User: The target is the DUF4313 domain-containing protein from Eubacteriales: MNQEEVVLCGSSAYTKKYYLNPDFQKIPQGIQDELKLMCVLYTEDVGGTLTLKFDEDGDLVFETAADEGDLLYDEIGSVLKMKQLQNTKQELLESLEMYYKVMHQLDA

The starting nanobody, numbered sequentially, is: QLQLVESGGGLVQAGGSLRLSCTASGSTKVSGWFRQGPGKEREFVAVITLRGGKPYYVDSVKGRFTISRDNAKNTLYLQMNSLKSEDTAVYYCAAISLVNPKAAYWGKGTRVTVSS

Co-folded model of the target and the binder:
Amino acid sequence: MNQEEVVLCGSSAYTKKYYLNPDFQKIPQGIQDELKLMCVLYTEDVGGTLTLKFDEDGDLVFETAADEGDLLYDEIGSVLKMKQLQNTKQELLESLEMYYKVMHQLDA
Amino acid sequence: QLQLVESGGGLVQAGGSLRLSCTASGSTKVSGWFRQGPGKEREFVAVITLRGGKPYYVDSVKGRFTISRDNAKNTLYLQMNSLKSEDTAVYYCAAISLVNPKAAYWGKGTRVTVSS
């Protein structure tokens, strides 16, 4: 991982797989379960891939992508559904940002 | 200006209980407990969400510890029951700045020692 961004988790509709960065295995299982459900349901609904990363400021960002040749991927629709997801899961995401900043001492 | 004050730590026999508290001043909202045991990395214990008040716990404390917050006093609590020797650690309270919401703060901690 580059030190500027830290991958938290990701899901792919192409491989049908979910990934959680092993460095985050000690977060509460309830949070791990919600992350998995959120990511898997998004890529099952939208297609493509979804990756959650912490940026250099410790803020959680969503990155979506489509494989080369996926002409059916609706880039605009995927962004709209991603924003809807961010709004409905706002408190979960804020808790993850706090966890990350405390554990990496970004604001101390 | 900004201060977080943890209290309630001490020496307790295994199976006993302690209640930790943390009060923050300034424009912050207390929301989480972390701990660091001897020779170990800091680890998550519990968090309570800012608005909805939903608690999350690490599995090792689930069912034994309860996090709660008194918004009027800006005070966070951790009720620790059925304490085990592995709960021995310095416990830290964490808060989020309401003026700068991306900033997080934590105190100097309160020591909890659980004897066999």

Expert: All structures and effects described here are computed predictions, not measurements.

User: With S31Y/G52F, is binding tightened or loosened?

Expert: Greatly loosened, the prediction suggests. Binder S31 grazes target M98, and the G52 backbone hydrogen-bonds to target E91. The variant cannot be placed reliably, perhaps because aromatic rings overcrowd these sites.

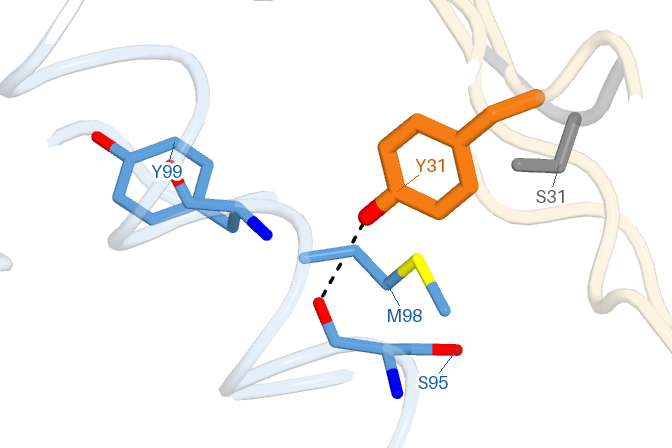
S31Y beside target S95, M98 and Y99, with the old side chain gray, the new orange and target residues blue. Only one of the repeated predictions is pictured each time, with dashes for its possible hydrogen bonds; a bond that most other predictions lack is treated as absent in the text.

User: What would you expect G52D/A103L to do to binding?

Expert: Probably strengthen it, making this the current lead. Binder D52 loses the backbone hydrogen bond to target E91 and brings a like charge near it, while L103, like alanine, only brushes target K101. These contacts do not explain the gain.

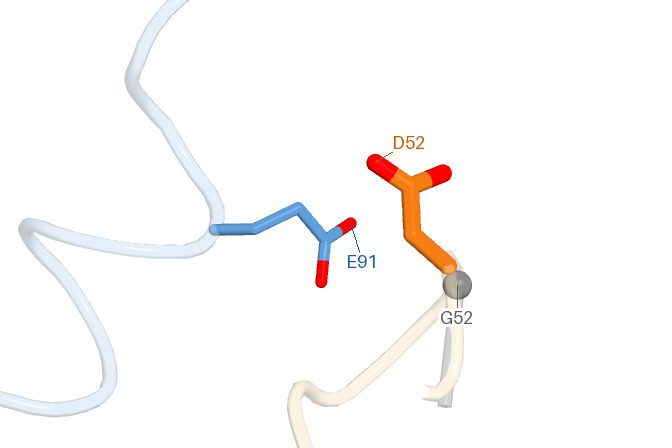
G52D beside target E91.

User: Is the current lead improved by R51K/I96G?

Expert: It appears not; predicted binding worsens sharply. Binder R51 meets target E91 through packing, a salt bridge and a backbone hydrogen bond, and I96 rests on target M98. No dependable complex emerges. Lysine keeps the charge, but glycine removes a hydrophobic side chain, which may matter.

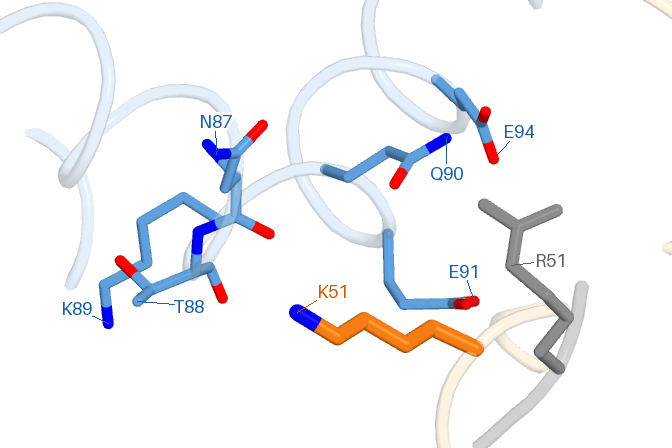
R51K overlaid on the earlier pose, near target Q90, E91 and E94.

User: Does D52L/Y56N tighten or loosen binding?

Expert: It loosens it greatly in the model, leaving no trustworthy placement. Leucine removes a like charge near target E91, but asparagine lacks the ring of binder Y56, which lies against target P28, G30, I31 and E34 and hydrogen-bonds to E34.

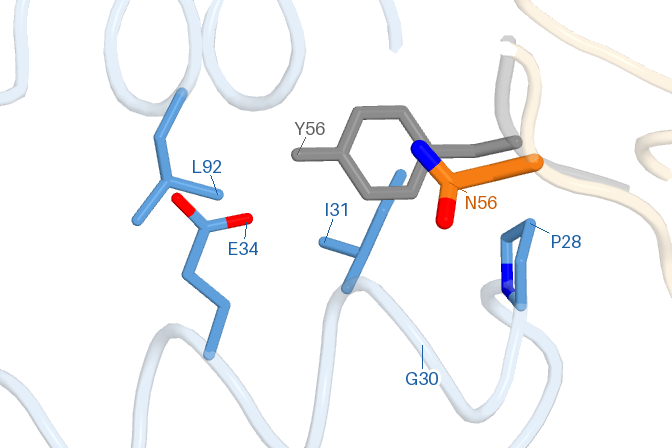
Y56N beside target P28, G30, I31 and E34.

User: What should I expect from K54I/I96L?

Expert: Stronger predicted binding, so both mutations join the current lead. Binder L96 reaches target E94 as well as M98, while I54 gives up the salt bridge to target E34 and binder R51 stops packing against target E91. Leucine's shape may outweigh those losses, though neither mutation is tested alone.

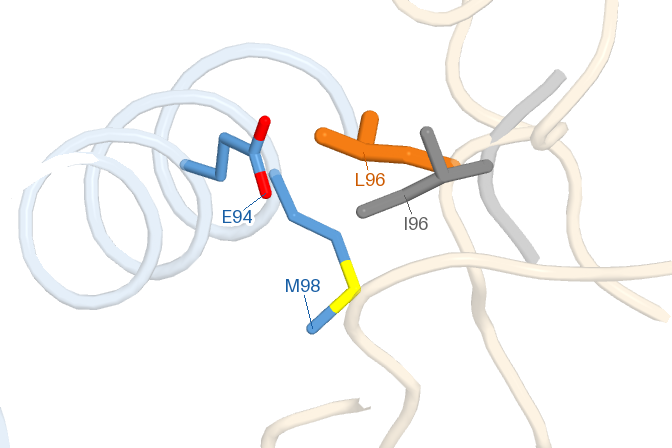
I96L beside target E94 and M98.

User: Is the binder improved by Y56N/L96H?

Expert: Apparently not; modelled binding is far weaker and the pose uncertain. Polar replacements plausibly undo both the packing of binder Y56 around target P28 and I31 and that of binder L96 against target E94 and M98.

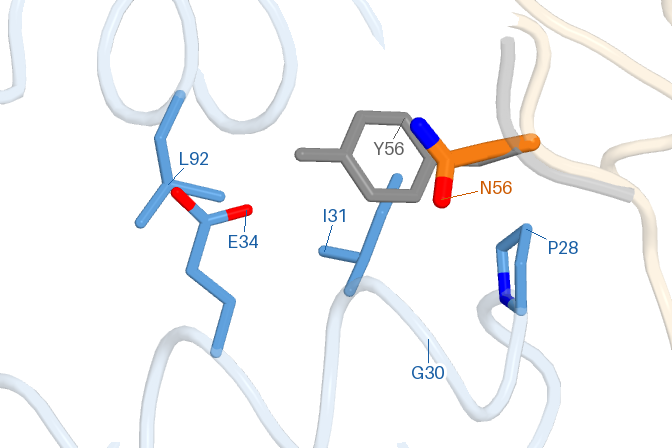
Y56N near target P28, I31, E34 and L92.

User: With L50W/D52R, is binding tighter or looser?

Expert: Looser, by the prediction. Binder R52 gains packing and a salt bridge with target E91, but both mutated positions lose their backbone hydrogen bonds to it, which the current lead has. Binder W50 finds no steady partner, and L96 loses target E94. Backbone geometry may count for more here than pairing charges.

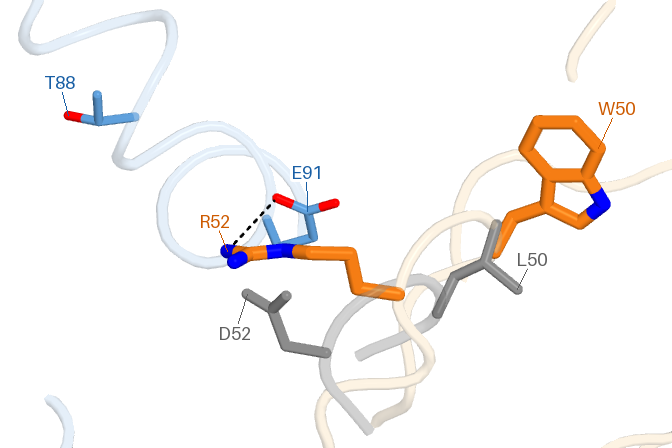
L50W/D52R beside target T88 and E91.

User: How would you expect D52N/L96I to affect binding?

Expert: Probably weaken it greatly. Binder N52 adds hydrogen bonding and packing with target E91, and I96 still touches target E94 and M98. However, binder K29 and V30 both lose target E94, including a salt bridge, which may explain the drop.

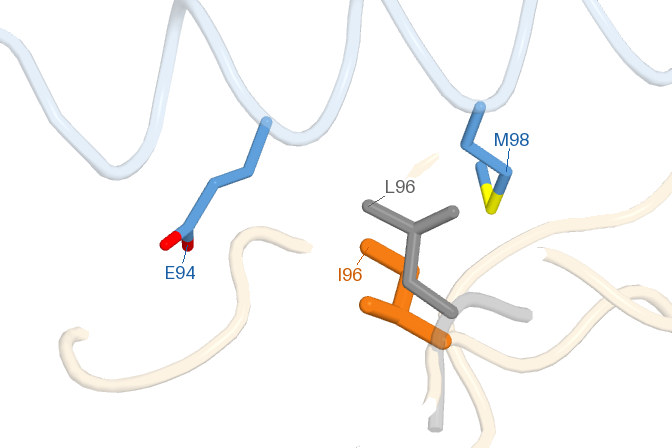
L96I beside target E94 and M98.

User: Does Y56Q/K102D improve the binder?

Expert: It seems not; computed binding falls steeply, with no reliable pose. Glutamine removes the ring that covers target P28 and I31. Binder K102 forms a salt bridge with target D59, which aspartate would be likely to repel.

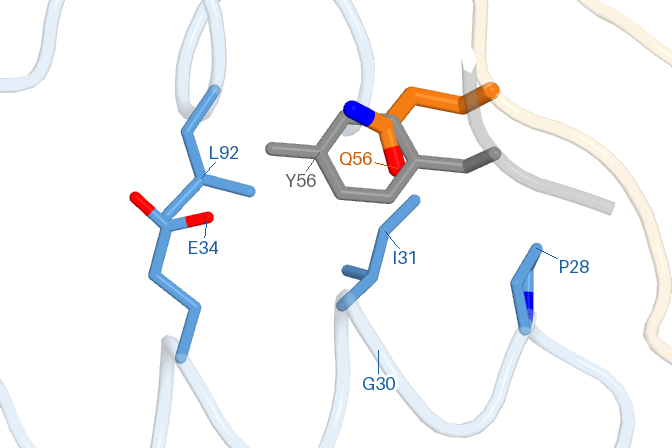
Y56Q beside target P28, G30, I31 and E34.

User: Is binding tightened or loosened by L50H/R51H?

Expert: Loosened, according to the model. Both positions lose their backbone hydrogen bonds to target E91, although binder H51 makes another hydrogen bond to it. Some packing appears elsewhere, but binder V58, L96 and K102 stop packing against target P28, E94 and D59, respectively.

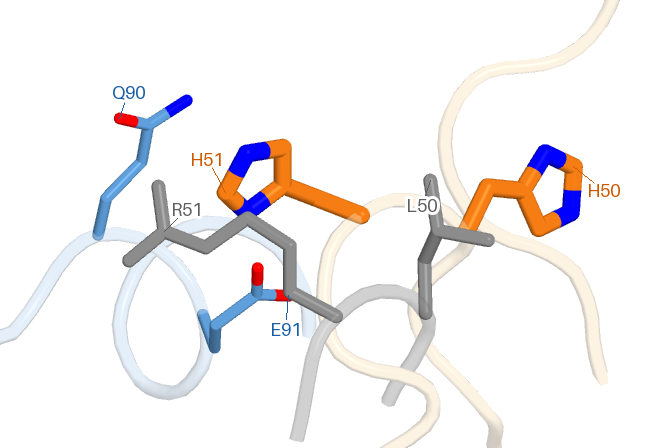
L50H/R51H beside target Q90 and E91.

User: What is S31T/A95H likely to do?

Expert: Weaken predicted binding severely. Binder S31 and A95 both skim target M98, and the variant has no convincing placement. There may be too little room for larger side chains.

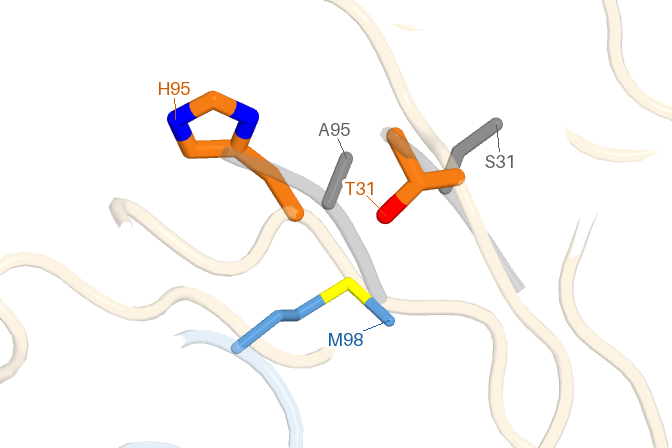
S31T/A95H overlaid on the earlier pose, beside target M98.

User: Is the current lead improved by R51I/I54K?

Expert: It appears so; predicted binding strengthens, and this becomes the current lead. Binder I51 keeps the backbone hydrogen bond to target E91 and adds packing against it, while restoring K54 recovers the salt bridge with target E34. Either or both could be responsible.

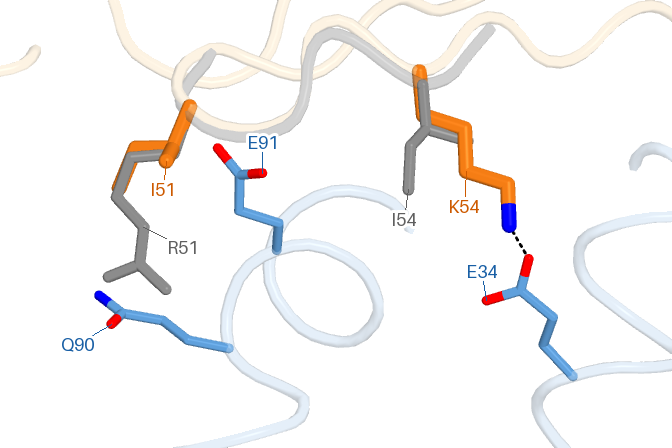
R51I/I54K beside target E34, Q90 and E91.

User: With L50K/A104F, does binding tighten or loosen?

Expert: It loosens considerably in the prediction. Binder K50 retains the backbone hydrogen bond to target E91, and F104 leans on target K101 as alanine does. Binder V58 loses target P28, but that scarcely explains so large a drop.

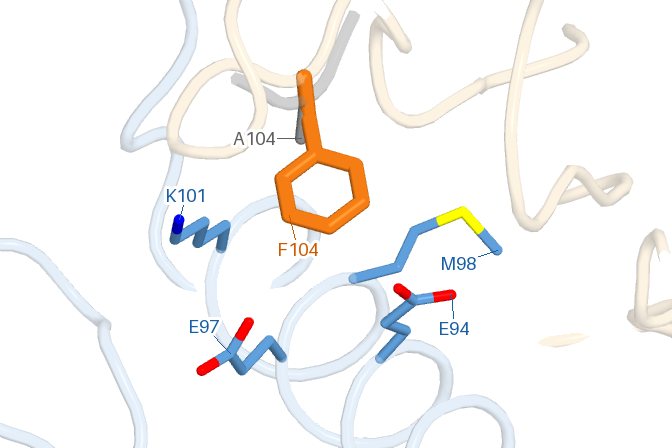
A104F beside target E97, M98 and K101.

User: What effect would you expect from I51N/K102E?

Expert: Much weaker binding is expected, and the complex becomes uncertain. Asparagine replaces the nonpolar side chain lying against target E91, and glutamate reverses the charge that pairs with target D59. Repulsion there would also fit the K102D variant.

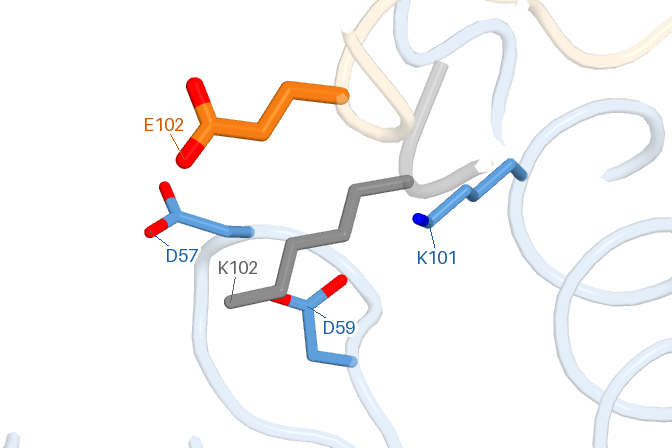
K102E overlaid on the earlier pose, near target D57, D59 and K101.

User: Does K29M/Y56R make a better binder?

Expert: It appears not; modelled binding is far worse, without a credible pose. Methionine cannot keep the salt bridge from binder K29 to target E94, and flexible, charged arginine seems a poor substitute for tyrosine against target P28, G30 and I31.

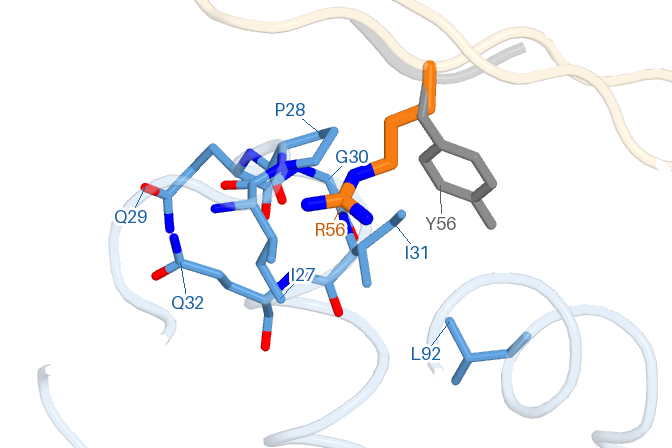
Y56R overlaid on the earlier pose, near target P28, G30 and I31.

User: Does K29H/G32Y tighten binding or loosen it?

Expert: It loosens it sharply, as computed, and no placement is dependable. Mostly neutral histidine probably forfeits the salt bridge to target E94. Binder G32 just grazes target M98, where tyrosine may not fit.

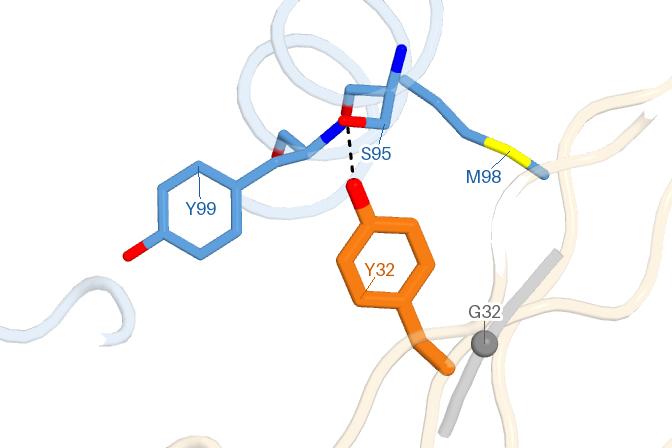
G32Y beside target S95, M98 and Y99.

User: What would K29F/V30L do to binding strength?

Expert: It is predicted to weaken it greatly. Binder F29 loses the salt bridge and packing with target E94. Binder V30 touches target E94, S95 and M98, whereas L30 keeps only M98, and binder T49 loses its hydrogen bond to target E91.

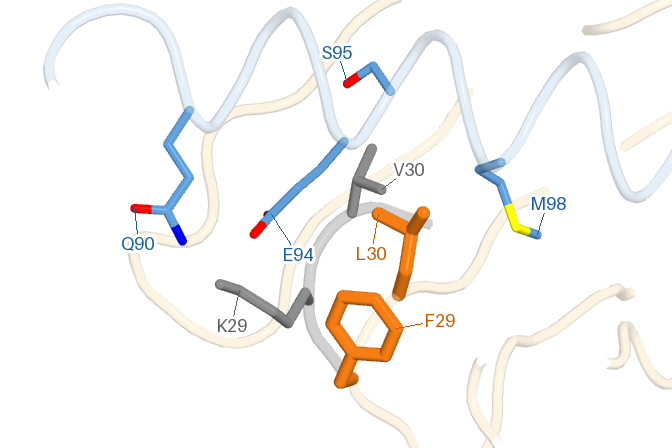
K29F/V30L beside target E94, S95 and M98.

User: Which design is best overall?

Expert: The one carrying R51I/G52D/I96L/A103L, which has a confidently modelled interface and far better predicted binding than the start: QLQLVESGGGLVQAGGSLRLSCTASGSTKVSGWFRQGPGKEREFVAVITLIDGKPYYVDSVKGRFTISRDNAKNTLYLQMNSLKSEDTAVYYCAALSLVNPKLAYWGKGTRVTVSS

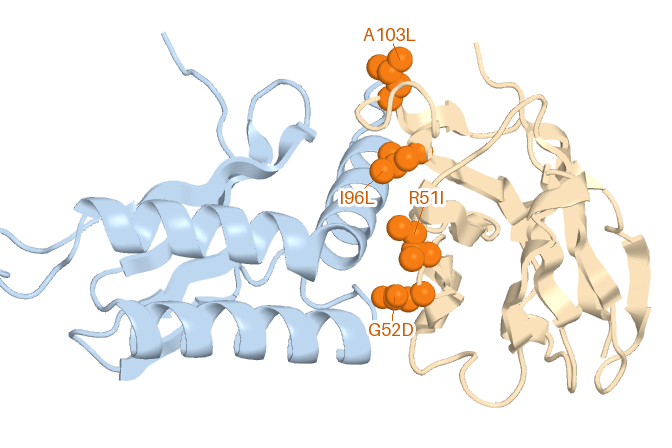
The final complex, with the target pale blue, the binder pale orange and side chains that differ from the start as orange spheres.

User: What does this target want from a binder?

Expert: The predictions favor hydrophobic cover for target M98, Y99, V102 and M103, supplied by binder V30, F34, F44, V47, L96 and W106, along with a tyrosine at binder 56 against target P28, G30, I31 and E34. They favor hydrogen bonds to target E91 from binder T49 and the backbone of positions 50 to 52, where leucine, isoleucine and aspartate make the best combination tried. Binder lysines 29, 54 and 102 pair with target E94, E34 and D59, respectively, although one improved variant lacks K54.

Because the mutations come in pairs, lessons about single positions are inferences. In the binder, the predictions argue against enlarging 31, 32, 95 or 104, replacing K29, L50 or Y56, putting glycine or histidine at 96, and making 102 acidic.